# Interface mutations in an antibody Fv designed against an RNase H type-1 domain

The binder covers a surface of the RNase H type-1 domain-containing protein from Falseniella ignava where helices lie beside a β-strand. The helices mix charged and aliphatic side chains, while the strand offers aromatic rings and backbone groups for hydrogen bonding. All structures and effects described here are computational predictions, unconfirmed by experiment.

Target: MIQIYTDAAYHPVQKTAGIGIVIDGAQRYQYQYYLTDVDDNHQTEFAAAIIAMHHLKGIASPIELIQYQSDSQIVIDSIHKRYAKKERYERLLENLLRYIDAYSLFFAKWVSERDNRYADQLARQALHQAKEAIPIDQLCLRFDCDQN

Starting Fv: VH: QVQLLESGGKLVKPGGSLRLSCAASGFTFRFFGMIWIRQAPGKGLEWISYISLYSERIIYADSLMGRFTISRDNAKNSLYLQMNSLRTEDTAVYYCARRNNAYVEYSGSYYDMEHWGQGTLVTVSS VL: DIVMTQSPLSLPVTPGEPASISCRSSQSLVASPDITLLEWYLQKPGQSPQLLIYLVSNRASGVPDRFSGSGSGTDFTLKISRVEAEDAGVYYCMQALQYPHTFGGGTKVEIK

Co-folded model of the target and the binder:
Amino acid sequence: MIQIYTDAAYHPVQKTAGIGIVIDGAQRYQYQYYLTDVDDNHQTEFAAAIIAMHHLKGIASPIELIQYQSDSQIVIDSIHKRYAKKERYERLLENLLRYIDAYSLFFAKWVSERDNRYADQLARQALHQAKEAIPIDQLCLRFDCDQN
Amino acid sequence: QVQLLESGGKLVKPGGSLRLSCAASGFTFRFFGMIWIRQAPGKGLEWISYISLYSERIIYADSLMGRFTISRDNAKNSLYLQMNSLRTEDTAVYYCARRNNAYVEYSGSYYDMEHWGQGTLVTVSS
Amino acid sequence: DIVMTQSPLSLPVTPGEPASISCRSSQSLVASPDITLLEWYLQKPGQSPQLLIYLVSNRASGVPDRFSGSGSGTDFTLKISRVEAEDAGVYYCMQALQYPHTFGGGTKVEIK
Repeated sequence: MIQIYTDAAYHPVQKTAGIGIVIDGAQRYQYQYYLTDVDDNHQTEFAAAIIAMHHLKGIASPIELIQYQSDSQIVIDSIHKRYAKKERYERLLENLLRYIDAYSLFFAKWVSERDNRYADQLARQALHQAKEAIPIDQLCLRFDCDQN
Repeated sequence: QVQLLESGGKLVKPGGSLRLSCAASGFTFRFFGMIWIRQAPGKGLEWISYISLYSERIIYADSLMGRFTISRDNAKNSLYLQMNSLRTEDTAVYYCARRNNAYVEYSGSYYDMEHWGQGTLVTVSS
Repeated sequence: DIVMTQSPLSLPVTPGEPASISCRSSQSLVASPDITLLEWYLQKPGQSPQLLIYLVSNRASGVPDRFSGSGSGTDFTLKISRVEAEDAGVYYCMQALQYPHTFGGGTKVEIK
């Protein structure tokens, strides 16, 4: 069983975000990223999930049980409902679902901010460190998520 | 309103081929994995095959022995099952189903088959 | 493949009385402490199957609360507290732990 936690720390004035990711299975992996040119906080939560799934591809086999946790209600609801109203979220959701569907046993669960503390801490640290910026429009180039 | 409609079932001779279709509407087809299930007359349900959103993962039941090919066309909202080298034991009603997500408070989401088509009958007989 | 065994094969029931259907898997269906991948389906005469129960005990949308599922590990039970005429049909358990997903042989519930 592999557990994934993601969070994003969004700066609304600078239009930047820190990304925190924990992948915990046979080994524990942690990732931090710094995003620029971000339009809103929901976009950053989708980006966190997409980046996490990119890394998972090198860690997990298709038959492993994957439990994904986020405190972003929009990300969890979108995965569950397989629907997003706004076009920019629809493309992010499409990229995310393409990764998710590689796994036989993938379960997405909403968790409170309290229960997502470590991913939040990584995200806030990444935002303040501001290292190796990735413009949001280069997300799929950097993480190979736009395959068609 | 989610709708799935199978078509293409008919009488064919042993050794023949047949292609089934499943037309989907009322949901974003490209966001869902799809499943074929069959039921021989007077018998139980048999899971046959799964296809992921962009055909990147495809799984068959071992009983098919490589004779069937699942495919999809997301531009046409359609699922297909190409059946070759048909045998009398392939006689069944064939259903398509959407791989749906269910949400359980505190447990999260998981996959199930809440939406099924009405089925299409394939008869393999001399 | 995971083998699913149901009993009884046929279950005649008087309306208003309880019914109980057993399902056993050849291996544990526990994926994690909170996730056991067993489902129940009902196929009414002349209809497609419909989902009744998922994750052992959760009723699908629109399923009356007279239906309840229970069990753990390899042994599962579907109960109908008071059978109604509309409950006639064939009940199937299914494991969703691994591909191929596999169904039980079915239990035909008949109204006497």

Numbering is sequential along each chain. Binder residues are marked HC (heavy chain) or LC (light chain), and unmarked residues belong to the target. Each mutant is built on and compared with the incumbent, the best design so far.

## 1. HC Phe31 to Tyr

In CDR-H1, HC Phe31 rests against target Arg82, Glu90, Leu93, Glu94 and Leu97, and its backbone hydrogen-bonds to Arg82. With tyrosine here, predicted binding worsens, and the starting design remains the incumbent.

Tyrosine keeps the backbone bond but loses contact with Glu90 and Leu93. The added hydroxyl may not fit where the plain ring sits.

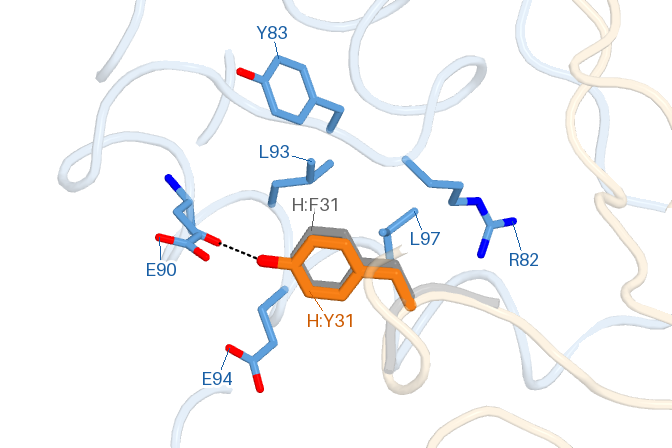
HC Phe31 (gray) to Tyr (orange), with target residues in blue, including Arg82, Glu90, Leu93 and Leu97. Dashes in these pictures mark polar contacts in a single prediction; only those that persist from model to model count as bonds in the text.

## 2. HC Ser107 to Pro

HC Ser107, in CDR-H3, only grazes target Lys109. The interface after the change to proline is plausibly more stable, and this mutant becomes the incumbent.

Proline makes no lasting contact itself, but the pose shifts. HC Ser52 and the HC Leu53 backbone gain hydrogen bonds to Asp101, and HC Tyr103 moves from His80 to Phe107. HC Arg99 loses its salt bridge with Asp101, and HC Arg57 its bond to the Ala102 backbone. Proline may act indirectly, restricting the loop to a favorable shape.

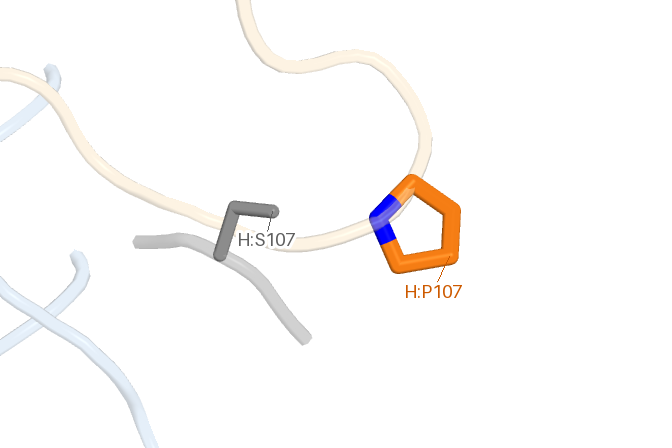
HC Ser107 to Pro, with the old binder superimposed on the new pose and no target residue near enough to draw.

## 3. HC Ser109 to Asn

HC Ser109, also in CDR-H3, brushes target His80. Carrying asparagine, the Fv is predicted to bind much like the incumbent, which stays.

The new residue forms a backbone hydrogen bond to His80, and HC Arg57 regains its bond to Ala102. The contacts do not explain why these additions bring no benefit.

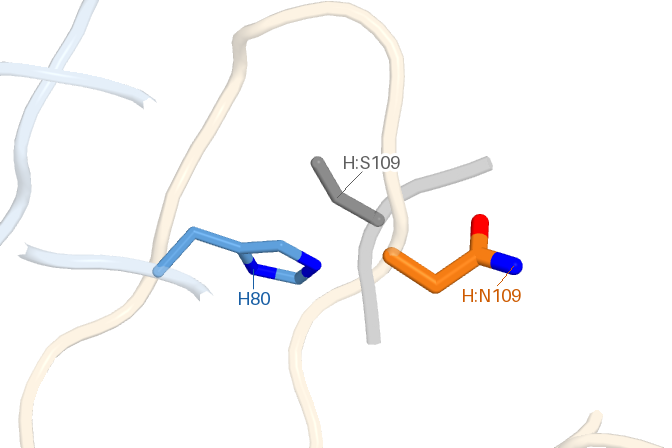
HC Ser109 to Asn beside target His80.

## 4. HC Ser52 to Met, HC Asn100 to Tyr and LC Leu55 to Phe

HC Ser52 hydrogen-bonds to target Asp101, HC Asn100 bonds to Arg82 and the His80 backbone, and LC Leu55 lies against Phe107. With the three mutations together, modelled binding worsens, and none is kept.

Methionine contacts Asp101 and Ala102 without serine's hydrogen bond. Tyrosine keeps the His80 bond but only leans on Arg82, and phenylalanine still meets Phe107. Hydrogen bonds around target Ser104 also rearrange. Trading small polar groups for bulk may be the cost, although no mutation is isolated.

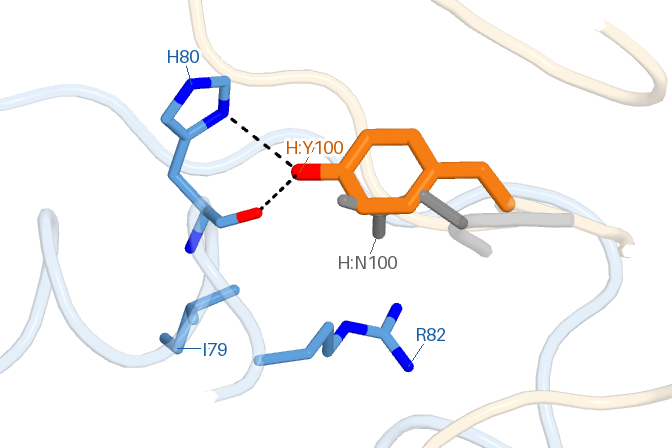
HC Asn100 to Tyr, with target Ile79, His80 and Arg82.

## 5. HC Tyr106 to Arg

HC Tyr106 of CDR-H3 sits against target Ile76 and hydrogen-bonds to Asp77. With arginine, the modelled interface is about as stable as before, so the incumbent stands.

Arginine forms a salt bridge with Asp77 and a hydrogen bond to Gln73. These polar gains may simply offset the lost packing against Ile76.

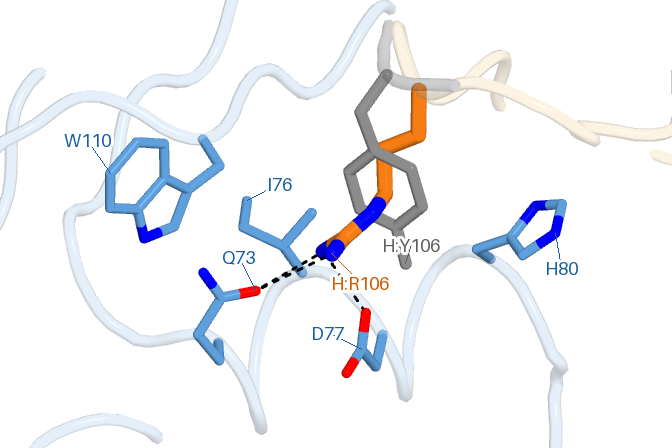
HC Tyr106 to Arg near target Gln73, Ile76 and Asp77.

## 6. HC Leu53 to Arg, LC Ala31 to Ile and LC Tyr99 to His

HC Leu53 of CDR-H2 covers target Leu97 and Asp101, with a backbone bond to the latter. LC Ala31 skims Leu65 and Leu105, and LC Tyr99 contacts Ser104. Carrying these mutations, the Fv is expected to be a far weaker binder than the incumbent, and it is dropped.

No reliable placement on the target emerges, so new contacts cannot be assigned. A long, charged side chain against Leu97 is a possible cause, but the LC mutations may contribute.

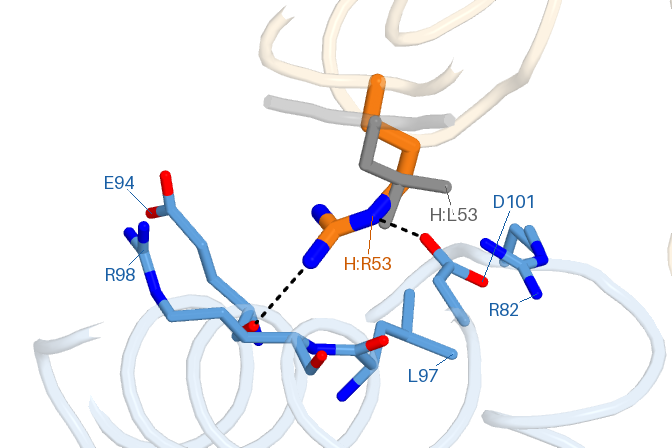
HC Leu53 to Arg near target Leu97, Arg98 and Asp101.

## 7. HC Leu53 to Phe, LC Leu55 to Ala and LC Leu97 to Tyr

HC Leu53 meets target Leu97 and Asp101, LC Leu55 meets Phe107, and LC Leu97 only just reaches Leu105. Predicted binding worsens sharply when all three are replaced, and the leucines stay.

The pose is again too uncertain to interpret. The larger rings may crowd the interface, and alanine may remove support from Phe107, but these effects cannot be separated.

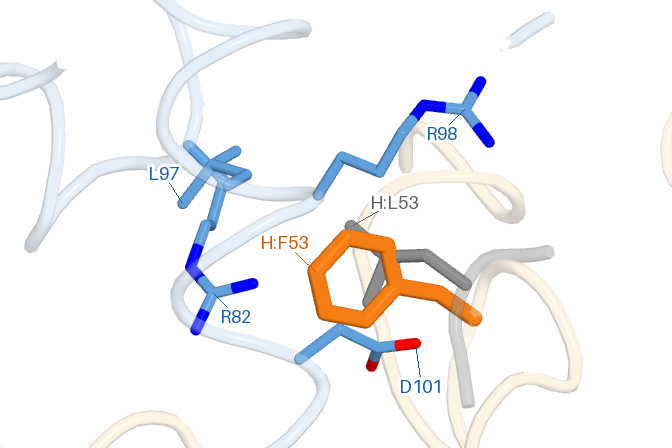
HC Leu53 to Phe, with target Arg82, Leu97, Arg98 and Asp101.

## 8. HC Phe31 to Pro

HC Phe31 supplies a ring against target Leu93, Leu97 and their neighbors, plus a backbone bond to Arg82. The predicted interface with proline is much less stable, and the mutant is set aside.

The complex has no dependable geometry. Proline probably cannot fill the space the ring leaves, and it may also distort CDR-H1.

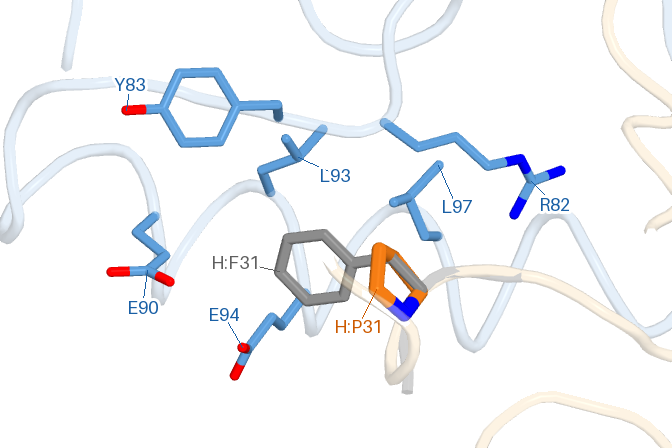
HC Phe31 to Pro near target Arg82, Leu93 and Leu97.

## 9. HC Tyr103 to Val, HC Ser109 to Asn and LC Ile35 to Thr

HC Tyr103 pairs its backbone with those of target Phe106 and Ala108 and rests on Phe107. HC Ser109 brushes His80, and LC Ile35 contacts Leu65 and Phe107. With these mutations, the Fv is predicted to bind far more weakly than the incumbent, which is retained.

Neither new HC residue holds a steady contact, threonine keeps only Phe107, and HC Tyr106 leaves Ile76. Because HC Ser109 to Asn is neutral alone, suspicion falls on the other mutations, which may loosen the grip on the strand.

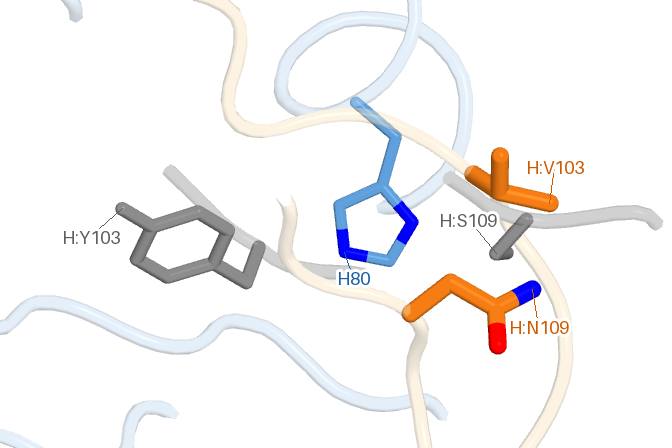
HC Tyr103 to Val and HC Ser109 to Asn, with target His80 and the old binder superimposed on the new pose.

## 10. HC Phe31 to Gly

This mutation removes the side chain lying against target Arg82 and the helix from Glu90 to Leu97. Computed binding worsens greatly, and phenylalanine stays.

The Fv cannot be placed with confidence. Taken with the tyrosine and proline mutants, this suggests that the patch favors a large, wholly nonpolar side chain.

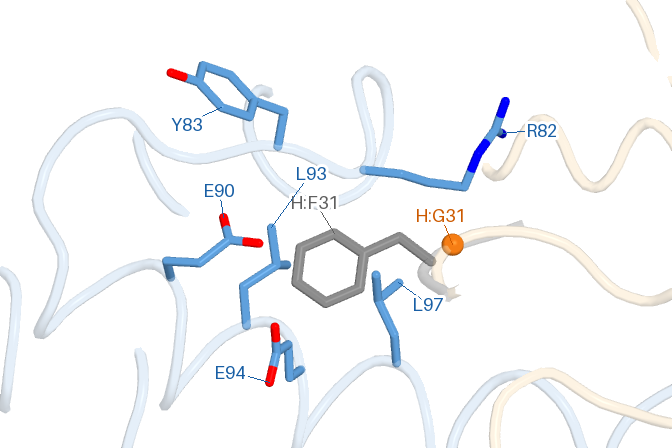
HC Phe31 to Gly near target Arg82, Glu90, Leu93, Glu94 and Leu97.

## 11. HC Tyr54 to Asp, HC Asn101 to Val and HC Tyr110 to His

HC Tyr54 hydrogen-bonds to target Glu94 and lies against it and Arg98. HC Asn101 bonds to Asp101, and HC Tyr110 grazes His80. The interface after these mutations is plausibly as stable as before, and the incumbent is unchanged.

Aspartate contacts Arg98, valine lightly touches Arg82, Phe106 and Phe107, and histidine remains near His80. Hydrogen bonds from CDR-H2 to Asp101 disappear, while HC Arg99 gains one to the Ser104 backbone. The bonds to Asp101 therefore appear replaceable.

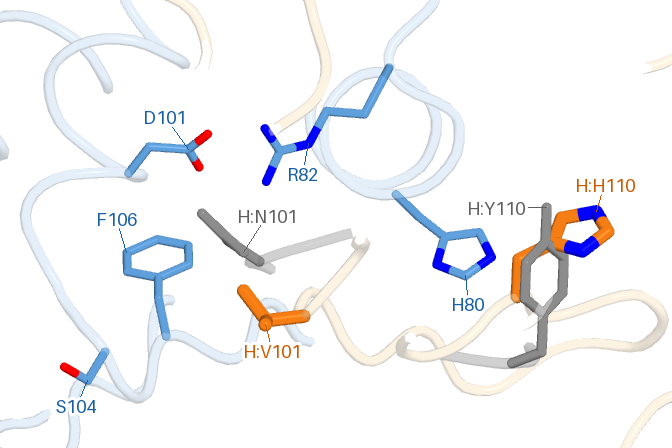
HC Asn101 to Val and HC Tyr110 to His, with target His80, Arg82, Asp101, Ser104 and Phe106.

## 12. HC Tyr106 to Leu

HC Tyr106 contacts target Ile76 and hydrogen-bonds to Asp77. Carrying leucine, the Fv is expected to bind no differently from the incumbent, so tyrosine stays.

Leucine settles against His80 instead, and HC Asn101 gains a bond to the backbone of target Tyr103. Since arginine is also tolerated, this helical surface seems to offer alternative contacts of similar value.

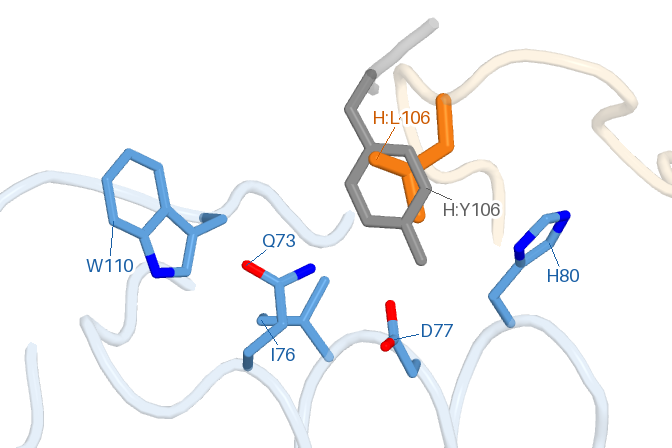
HC Tyr106 to Leu near target Ile76, Asp77 and His80.

## 13. HC Phe32 to Asn

HC Phe32, in CDR-H1, leans on target Arg82. With asparagine in its place, predicted binding improves, and the mutant becomes the incumbent.

Asparagine still contacts Arg82. HC Arg57 bonds to the Ala102 backbone, and HC Asn101 bonds to the backbone of target Tyr103 and touches Ser104, while CDR-H2 loses hydrogen bonds to Asp101. A smaller polar residue may suit the charged Arg82 and let nearby loops resettle. Similar new bonds appear in neutral mutants, however, so they do not fully explain the gain.

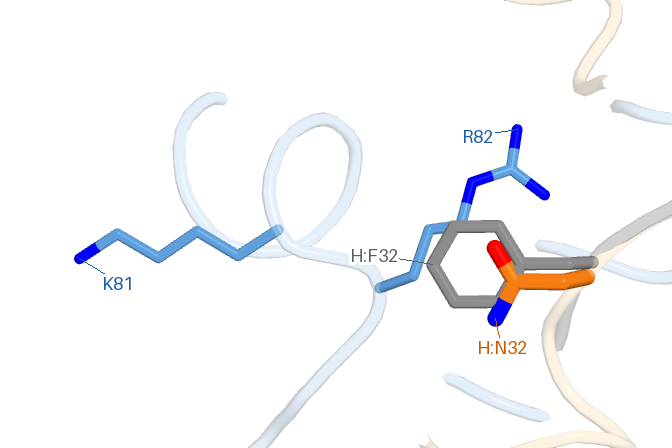
HC Phe32 to Asn, with target Lys81 and Arg82.

## 14. HC Arg57 to Asn

HC Arg57 of CDR-H2 rests on target Ala102, hydrogen-bonding to its backbone and to Ser104. The computed interface with asparagine is about as stable as before, and the mutation is not carried forward.

Asparagine bonds to the Asp101 backbone, while HC Tyr106 gains contact with Gln73 and HC Pro107 with Trp110. These may compensate for the lost arginine contacts.

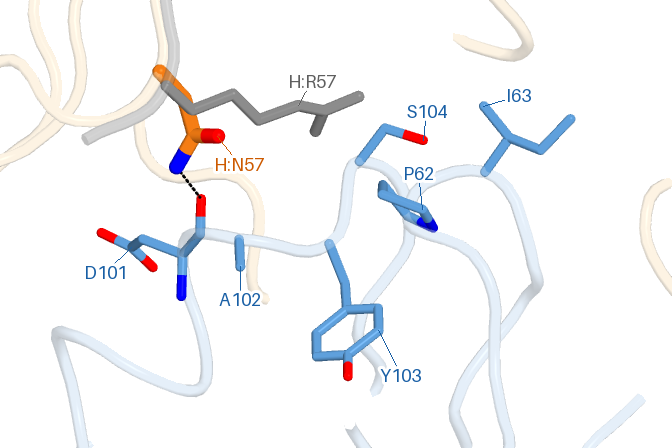
HC Arg57 to Asn near target Asp101, Ala102 and Ser104.

## 15. HC Glu56 to Lys, HC Asp112 to Tyr and HC Met113 to Asp

HC Glu56 of CDR-H2 forms a salt bridge with target Arg98. In CDR-H3, HC Asp112 skims His80 and HC Met113 contacts Arg82. Carrying these mutations, the Fv is predicted to be a stronger binder than the incumbent, and replaces it.

Lysine gives up the salt bridge and bonds to the backbones of Gln147 and Asn148 at the target's C-terminus. Tyrosine still only skims His80, and aspartate has no persistent contact. HC Ser52 and HC Leu53 regain their bonds to Asp101, and HC Asn101 bonds to Arg82, while some interactions with Ile79, Ala102 and Ser104 lapse. Lysine's reach offers one explanation, but the gain belongs to the mutations jointly.

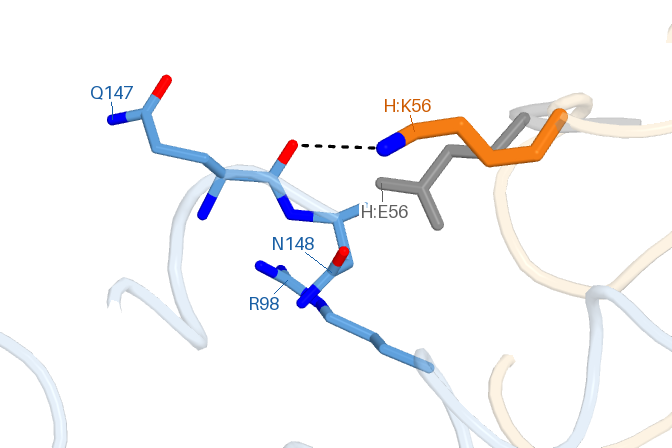
HC Glu56 to Lys, with target Arg98, Gln147 and Asn148.

## Final design

The best design is mutant 15, which combines HC Phe32 to Asn, HC Glu56 to Lys, HC Ser107 to Pro, HC Asp112 to Tyr and HC Met113 to Asp. It is predicted to bind far better than the starting Fv, with a confidently modelled interface.

Final Fv: VH: QVQLLESGGKLVKPGGSLRLSCAASGFTFRFNGMIWIRQAPGKGLEWISYISLYSKRIIYADSLMGRFTISRDNAKNSLYLQMNSLRTEDTAVYYCARRNNAYVEYPGSYYYDEHWGQGTLVTVSS VL: DIVMTQSPLSLPVTPGEPASISCRSSQSLVASPDITLLEWYLQKPGQSPQLLIYLVSNRASGVPDRFSGSGSGTDFTLKISRVEAEDAGVYYCMQALQYPHTFGGGTKVEIK

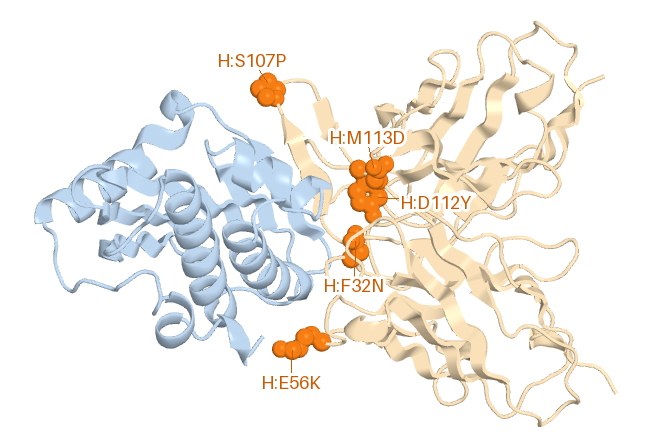
The final complex, with the target pale blue, the binder pale orange and side chains that differ from the start as orange spheres.

## What the target wants from a binder

On the helices, the predictions favor phenylalanine at HC position 31 against target Leu93 and Leu97, beside the salt bridges from HC Arg30 to Glu90 and Glu94. Around target Arg82, they favor compact polar residues, most clearly HC Asn32.

Along the strand, the favored design pairs the backbones of HC Tyr103 and HC Glu105 with target Phe106, Ala108 and Trp110, and surrounds Phe107 with aromatic and aliphatic side chains, including HC Tyr103, LC Ile35 and LC Leu55. HC Pro107 probably helps by shaping CDR-H3. HC positions 57 and 106 tolerate the alternatives tried, and HC Lys56 is favored as part of a group.

The predictions argue against removing or hydroxylating the HC Phe31 ring. They also caution against arginine or phenylalanine at HC position 53, bulky residues at HC positions 52 and 100, and smaller side chains around target Phe107, although that evidence comes only from combined mutations.